# Minibinder mutants against thiol reductase thioredoxin

The target was thiol reductase thioredoxin from Pseudomonadota.

Target sequence: MSYTNQYTPETLSRDELDQTAGPMVIEFGTNWCGFCQGAQADIRAAMDKHPDVRHVKVEDGKGRRLGRTFGVKLWPTLIFLRNGEEMARLVRPESSNNIEGALRKIQ

Starting binder sequence: DPEYNPDEKEVLRFYKGSKKFLKSYGLSISLKDFQNGMKETFELMGGGLSTASELAYYFMRSLLIDEKDMKMFDDFEKMFKELEKQ

The predicted pose of the binder on its target:
Amino acid sequence: MSYTNQYTPETLSRDELDQTAGPMVIEFGTNWCGFCQGAQADIRAAMDKHPDVRHVKVEDGKGRRLGRTFGVKLWPTLIFLRNGEEMARLVRPESSNNIEGALRKIQ
Amino acid sequence: DPEYNPDEKEVLRFYKGSKKFLKSYGLSISLKDFQNGMKETFELMGGGLSTASELAYYFMRSLLIDEKDMKMFDDFEKMFKELEKQ
Repeated sequence: MSYTNQYTPETLSRDELDQTAGPMVIEFGTNWCGFCQGAQADIRAAMDKHPDVRHVKVEDGKGRRLGRTFGVKLWPTLIFLRNGEEMARLVRPESSNNIEGALRKIQ
Repeated sequence: DPEYNPDEKEVLRFYKGSKKFLKSYGLSISLKDFQNGMKETFELMGGGLSTASELAYYFMRSLLIDEKDMKMFDDFEKMFKELEKQ
């Protein structure tokens, strides 16, 4: 999978996410952020091994509300949800192994 | 740091607007802390933000993150948008 997997505007509210069943990873970032671009290979490698986990890439920054409701300050930030409950988060993940460790907390 | 060079007059203008905003919520910030915050923001974002407007915005945004106080942030967004028009 290439860099065509862009961060896009939010489509769900915080309340809707809090009520979403199952395992989900919300990845907050921006398409211009070098740290976001640099993390994509590790994120993709980890997420490809867990196709049962919903993965949503949401744009954050100026004018964006959802990331603020999660207290996102740096990009990328991955929020690991199980039935709407945050079980872990990673800020600027260091490796696919770190991401896999967090994924196990929501499966 | 030769790449960190926001326009000094713009830094002061955004500082004054941000200070006034914070005061309306019973908060304060010194010019020195505002300037240091902008520089830290520049470094934390990997040099991807370079103008006084961008740096001031994201610095202030980071200060105002409170999951319970979305009204304060909404007010901030309105104030900052008007400040950028000047």

All structures were predicted, and the binding calls were computed from their interfaces rather than measured.

## 1. p.Asp74Gln

After p.Asp74Gln, the predicted affinity for the target was lower. In the starting design, Asp74 on binder helix 4 formed a salt bridge with target Arg65. The mutant could not be placed reliably on the target, but glutamine lacks the negative charge, so loss of that pairing was a plausible cause. The start remained the working design.

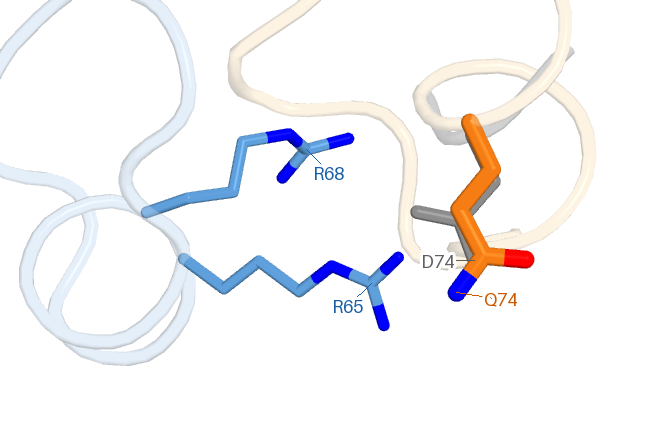
Binder p.Asp74Gln is shown near target Arg65 and Arg68, with the old side chain gray, the new one orange and target residues blue. Each close-up shows one of several predicted models, with close polar atoms joined by dashes; the text follows the consensus of the predictions, so the two can differ.

## 2. p.Tyr57Gln

For p.Tyr57Gln, the computed binding call was much weakened relative to the working design. Tyr57, on binder helix 3, had rested against target Lys62, and no dependable binding mode emerged with glutamine. An aromatic ring offers a broad face to lysine's long side chain, which a flexible amide probably could not replace.

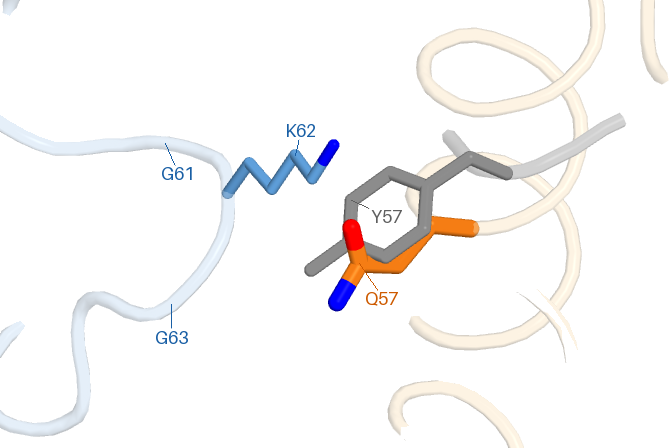
Binder p.Tyr57Gln is shown with target Gly61, Lys62 and Gly63.

## 3. p.Gly46Val and p.Arg61Ser

Together, p.Gly46Val and p.Arg61Ser greatly weakened predicted binding to the target. Gly46, in a binder loop, had only grazed target Phe35. Arg61, on binder helix 3, had formed a salt bridge with target Asp60 and lain against target Gly61 and Arg68, despite sharing the latter's charge. The mutant's placement was uncertain. Serine lacks arginine's reach and charge, and valine could have strained the loop, but their effects were not separable.

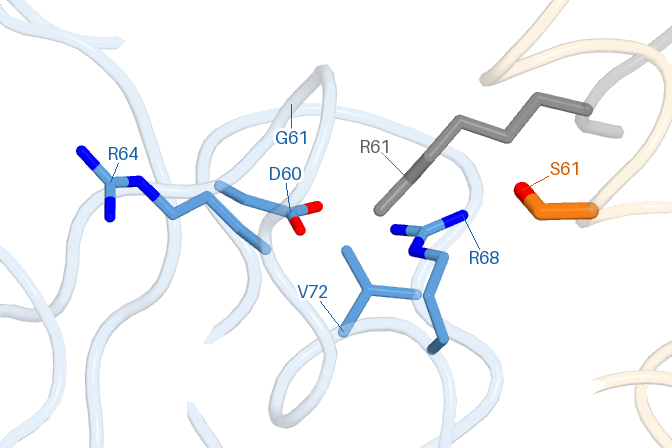
Binder p.Arg61Ser is shown with target Asp60, Gly61, Arg64, Arg68 and Val72.

## 4. p.Ser62Asp and p.Phe73Glu

Once p.Ser62Asp and p.Phe73Glu were introduced, the design became a tighter binder in the prediction. On binder helix 3, Ser62 had scarcely reached target Lys73, whereas Asp62 settled against it. On binder helix 4, Glu73 replaced phenylalanine's packing against target Arg68 with a salt bridge. Binder Asp66 also gained a salt bridge to target Lys73, while binder Glu67 lost contact with target Phe70.

Both mutations put negative charge beside basic target residues, a likely benefit, though neither was tested alone. Both were carried into the working design.

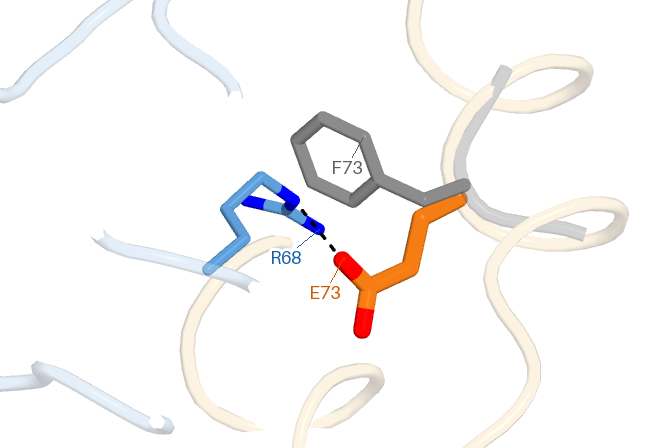
Binder p.Phe73Glu is shown with target Arg68.

## 5. p.Arg61Glu

For predicted binding to the target, p.Arg61Glu was harmful. Binder Arg61 had paired with target Asp60 and hydrogen-bonded to the backbone of target Gly61. Glutamate gave up both interactions but formed a salt bridge with target Arg68. Binder Tyr57 and Glu77 also gained contacts with that arginine, and binder Asp62 formed a salt bridge with target Lys73. These gains apparently did not make up for the lost anchor, and Arg61 was kept.

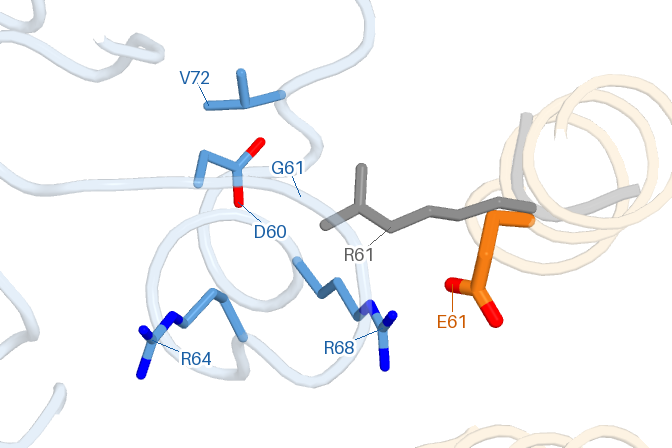
Binder p.Arg61Glu is shown with target Asp60, Gly61, Arg64, Arg68 and Val72.

## 6. p.Glu84Tyr

After p.Glu84Tyr, the modelled affinity was far lower. Glu84, on binder helix 4, had made a salt bridge with target Lys62, and the mutant had no trustworthy docked arrangement. Although binder Tyr57 packed against the same lysine, position 84 seemed to need a charged partner for it.

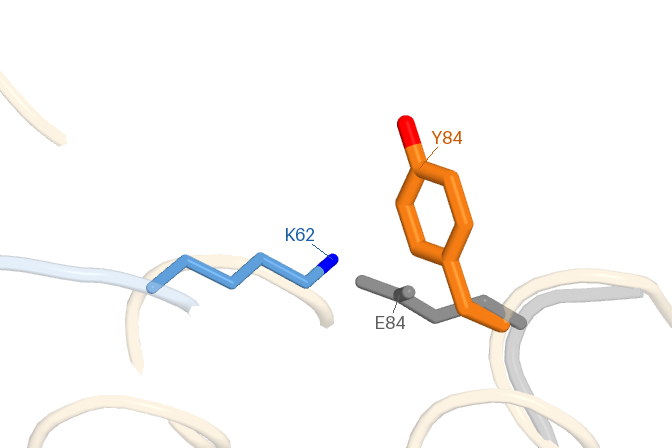
Binder p.Glu84Tyr, laid onto the earlier design's pose, is shown with target Lys62.

## 7. p.Gly46Leu and p.Ile65Tyr

For p.Gly46Leu with p.Ile65Tyr, the computed binding call was sharply weakened relative to the working design. In the binder loop, Leu46 made fuller contact with target Phe35 than glycine had. On binder helix 3, Ile65 had fitted against target Arg68, Gly71 and Lys73, but tyrosine retained only the glycine contact. Binder Met70 also lost target Arg68, while binder Asp62 gained a salt bridge to target Lys73. A poorly fitting ring or a less flexible loop could each have contributed.

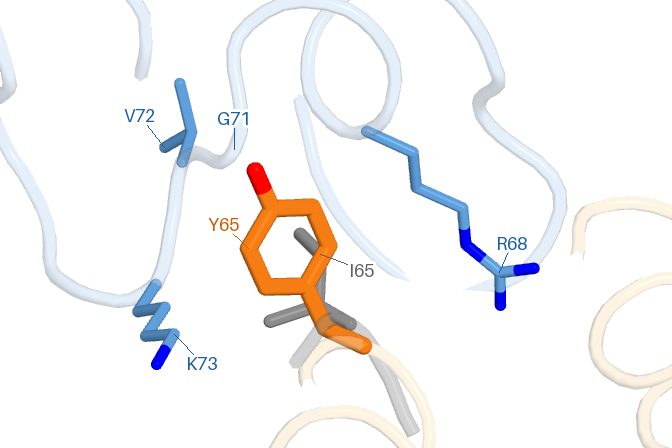
Binder p.Ile65Tyr is shown with target Arg68, Gly71, Val72 and Lys73.

## 8. p.Leu49Phe and p.Arg61Glu

Combining p.Leu49Phe and p.Arg61Glu severely weakened predicted binding. Leu49, in a binder loop, had leaned on target Trp32, and binder Arg61 had held target Asp60. The mutant complex was too uncertain for its contacts to be read. Since p.Arg61Glu alone had cost less, the bulkier phenylalanine probably added to the damage, at least in this combination.

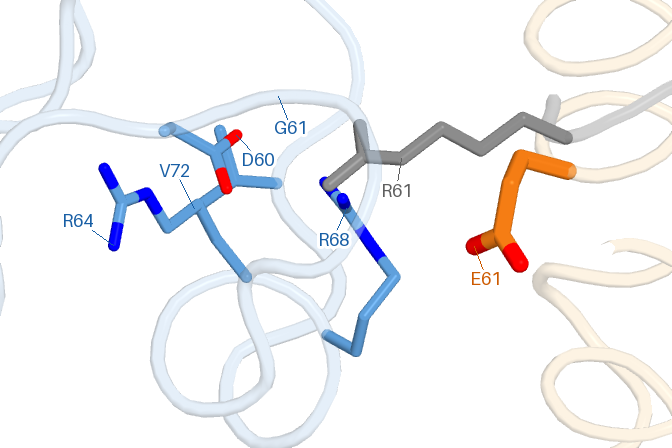
Binder p.Arg61Glu is shown with target Asp60, Gly61, Arg64, Arg68 and Val72.

## 9. p.Met45Val

Once p.Met45Val was introduced, the design was predicted to be a much weaker binder. In the working design, Met45 on binder helix 2 lightly brushed target Phe35, Lys73, Leu74 and Arg92. Valine kept only the faint contact with target Phe35, and binder Arg61 lost its hydrogen bond to the backbone of target Gly61. Such light contacts hardly explained so large a drop, though a short, branched side chain may also have disturbed the helix.

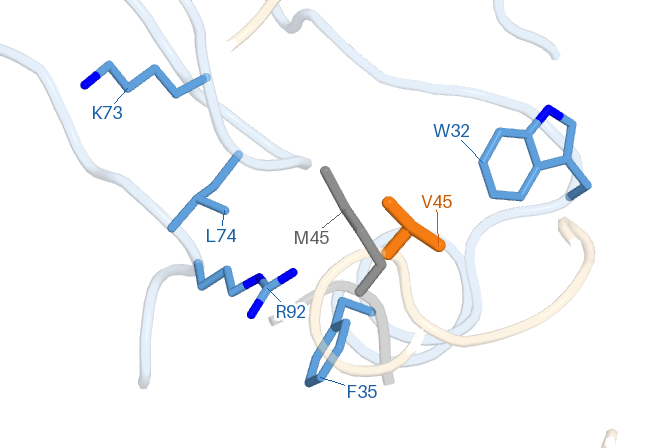
Binder p.Met45Val is shown with target Trp32, Phe35, Lys73, Leu74 and Arg92.

## 10. p.Asp66Ile

For modelled binding to the target, p.Asp66Ile was detrimental. Asp66, on binder helix 3, had formed a salt bridge with target Lys73, whereas isoleucine made no consistent contact with the target. This suggested that the charge pair first seen in mutant 4 was useful.

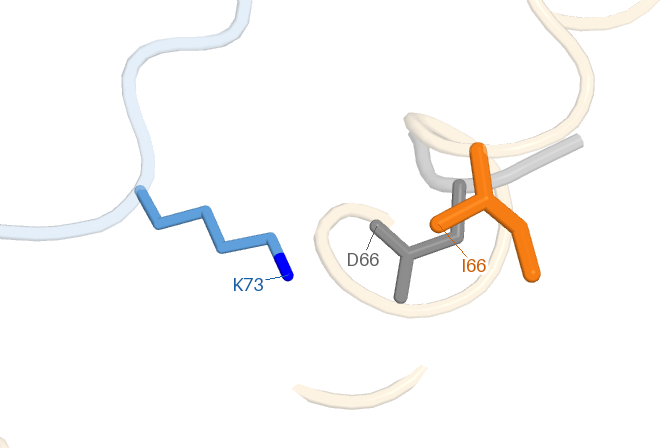
Binder p.Asp66Ile is shown with target Lys73.

## 11. p.Arg61Pro

After p.Arg61Pro, the expected affinity was much lower. No reliable complex was obtained. Proline could supply neither binder Arg61's salt bridge to target Asp60 nor its hydrogen bond to the backbone of target Gly61. Lacking a backbone amide hydrogen, it may also have distorted binder helix 3.

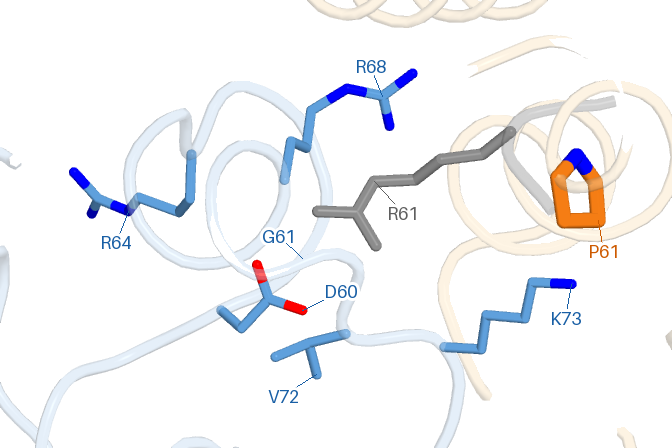
Binder p.Arg61Pro, laid onto the earlier design's pose, is shown with target Asp60, Gly61, Arg64, Arg68, Val72 and Lys73.

## 12. p.Asp66Pro and p.Glu77Tyr

For p.Asp66Pro with p.Glu77Tyr, the predicted binding call was greatly weakened relative to the working design. Binder Asp66 had paired with target Lys73, while Glu77 on binder helix 4 had only skimmed target Gly63. The mutant's position on the target was unresolved. Removing acids opposite a basic surface and placing proline in a helix were both plausible costs, but neither mutation could be singled out.

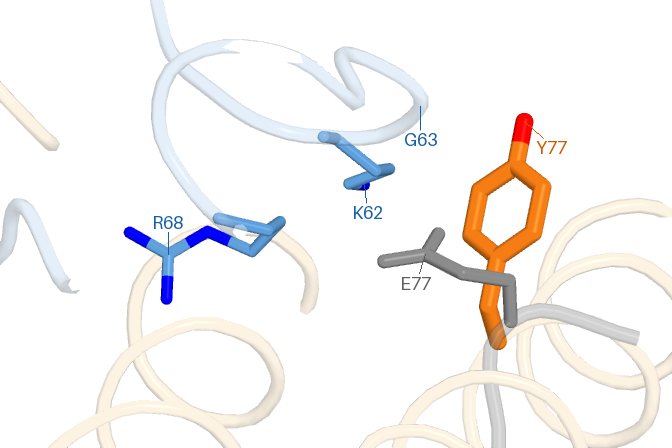
Binder p.Glu77Tyr is shown with target Lys62, Gly63 and Arg68.

## 13. p.Arg61Lys and p.Asp62Phe

The pair p.Arg61Lys and p.Asp62Phe weakened computed binding by a wide margin. Binder Lys61 lost arginine's salt bridge to target Asp60 and its hydrogen bond, making only glancing contact with target Gly61, Arg68 and Val72. Binder Phe62 still lay against target Lys73, but without a complementary charge. Target Arg68 gained a salt bridge from binder Asp74 and lost contact with binder Ile65. Either mutation could have contributed to the decline.

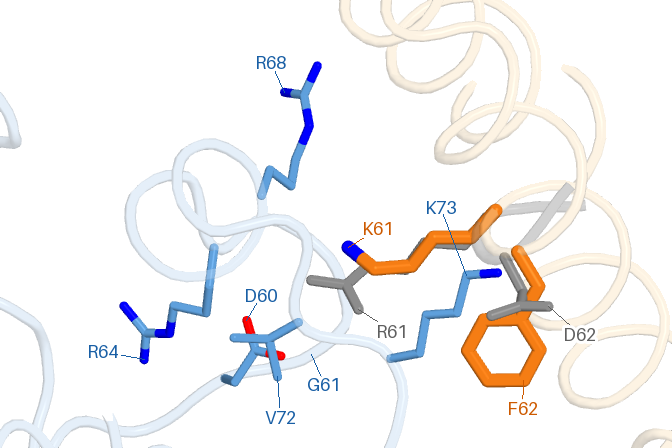
Binder p.Arg61Lys and p.Asp62Phe are shown with target Asp60, Gly61, Arg64, Arg68, Val72 and Lys73.

## 14. p.Leu44Glu

Once p.Leu44Glu was introduced, the design was predicted to bind neither more tightly nor more weakly. Leu44, on binder helix 2, hydrogen-bonded through its backbone to target Arg92, and glutamate did the same. A main-chain interaction can survive a change of side chain, which probably explained the tolerance. The working design kept leucine.

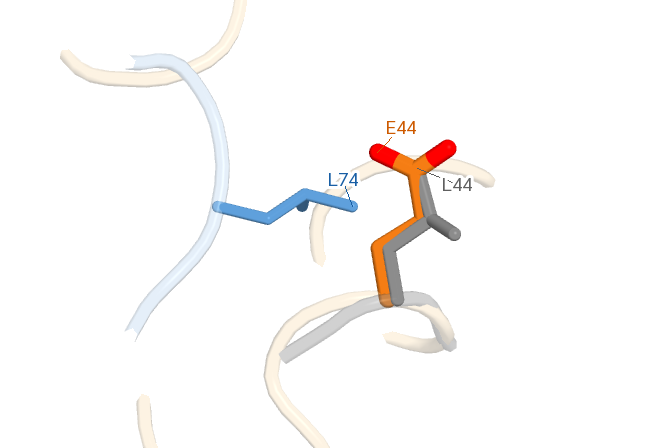
Binder p.Leu44Glu is shown with target Leu74.

## 15. p.Gly48Glu

For predicted binding to the target, p.Gly48Glu was beneficial. Gly48, in a binder loop, had made only marginal contact with target Trp32. Glutamate extended along target Cys33 and hydrogen-bonded to the backbone of target Gly34. That glycine lay at the start of a helix, where exposed backbone amides often suit a carboxylate. The mutation joined the working design.

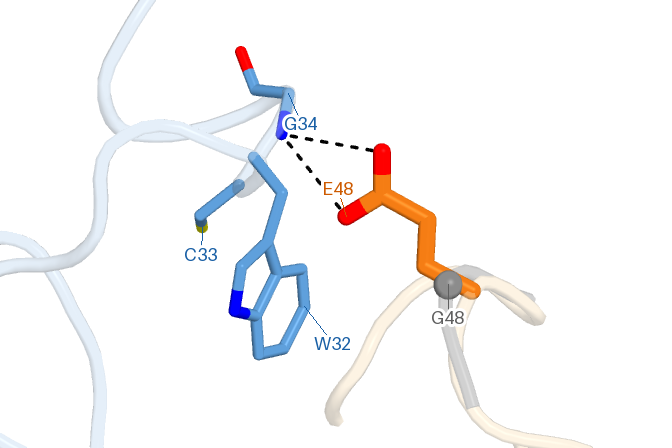
Binder p.Gly48Glu is shown with target Trp32, Cys33 and Gly34.

## 16. p.Glu48Phe

After p.Glu48Phe, the computed affinity was far lower. Binder Phe48 pressed against target Trp32 and Gly34, but the contact with target Cys33 and the hydrogen bond to the glycine's backbone were gone. Aromatic packing seemed a poor substitute for that polar interaction.

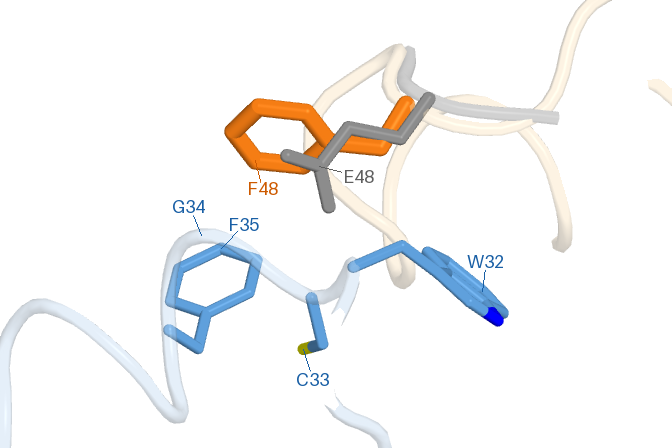
Binder p.Glu48Phe is shown with target Trp32, Cys33, Gly34 and Phe35.

## 17. p.Glu48Val

For p.Glu48Val, the modelled binding call was weakened relative to the working design. Binder Val48 sat against target Trp32 and gave up glutamate's contacts with target Cys33 and Gly34. With both a small and a large hydrophobic residue falling short, the hydrogen bond looked like the source of glutamate's advantage, and Glu48 stayed.

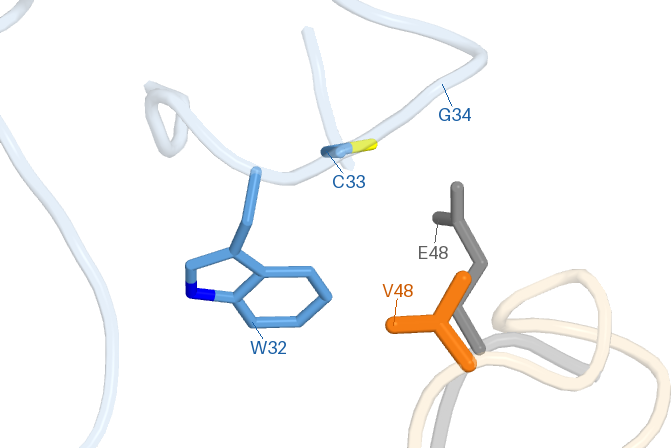
Binder p.Glu48Val is shown with target Trp32, Cys33 and Gly34.

## 18. p.Arg61Lys

On its own, p.Arg61Lys greatly weakened predicted binding. Binder Lys61 preserved the salt bridge to target Asp60 and the packing against target Arg68, but lost arginine's hydrogen bonds, including those to the backbones of target Gly61 and Arg64. Binder Glu73 also lost its salt bridge to target Arg68. Positive charge alone appeared insufficient, probably because arginine's flat guanidinium group donates hydrogen bonds over a span that lysine cannot cover.

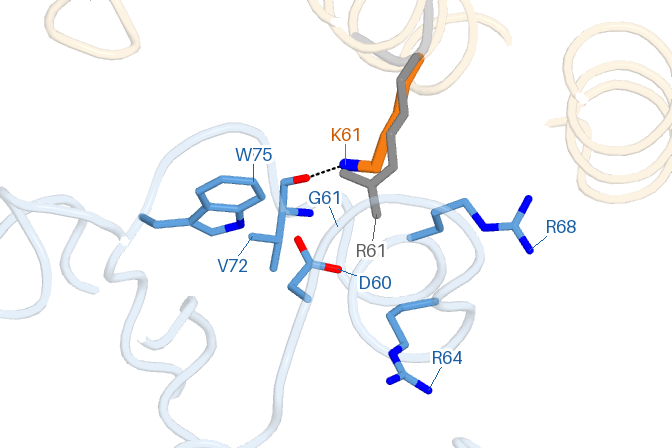
Binder p.Arg61Lys is shown with target Asp60, Gly61, Arg64, Arg68, Val72 and Trp75.

## 19. p.Glu54Asp

Once p.Glu54Asp was introduced, the design was predicted to be a tighter binder. Glu54, on binder helix 3, had made no lasting contact with the target. Aspartate formed a salt bridge with target Lys62, and binder Tyr58 gained packing against the same lysine. As the charge was unchanged, the shorter side chain presumably positioned it better. The mutation was kept.

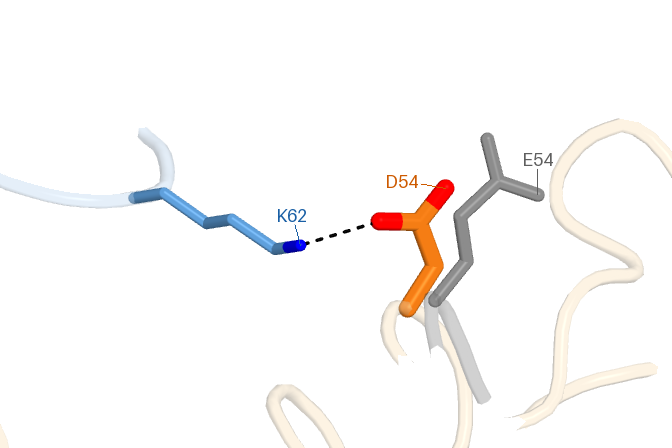
Binder p.Glu54Asp is shown with target Lys62.

## The final design and what the predictions favored

The best design carried p.Gly48Glu, p.Glu54Asp, p.Ser62Asp and p.Phe73Glu. Its predicted binding was far better than that of the start, and its interface was modelled with confidence.

Final binder sequence: DPEYNPDEKEVLRFYKGSKKFLKSYGLSISLKDFQNGMKETFELMGGELSTASDLAYYFMRDLLIDEKDMKMEDDFEKMFKELEKQ

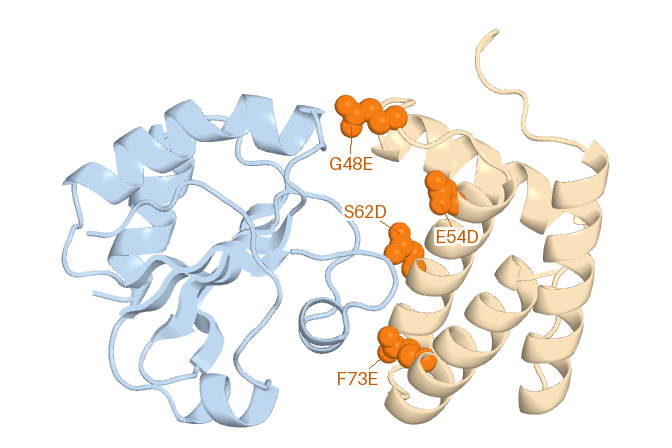
The whole final complex is shown with the target pale blue, the binder pale orange and the side chains that differ from the start as orange spheres.

The predictions favored acidic binder residues facing the target's basic loops and helix. Binder Asp54 and Glu84 paired with target Lys62, and binder Asp62 and Asp66 met target Lys73. Binder Glu73, Asp74 and Glu77 gathered around target Arg68, with Asp74 also reaching target Arg65. The exception was binder position 61, where arginine outperformed every replacement tried. In the final model it paired with target Asp60, and its hydrogen bonds went to the backbones of target Val72 and Lys73.

Around these charges, the favored binder had aromatic Tyr57 and Tyr58 against target Lys62, and aliphatic Ile65 and Met70 along the target stretch from Arg65 to Lys73. Binder Met45 and Leu49 covered target Trp75 and Trp32, respectively, while binder Glu48 offered a hydrogen-bond acceptor to the backbone of target Gly34. Binder position 44, bonded through its backbone, accepted either leucine or glutamate.

The predictions argued against neutralizing the binder's salt-bridging acids, exchanging Arg61 even for lysine, replacing Met45 with valine or Tyr57 with glutamine, putting proline into helix 3, and placing a hydrophobic side chain at position 48.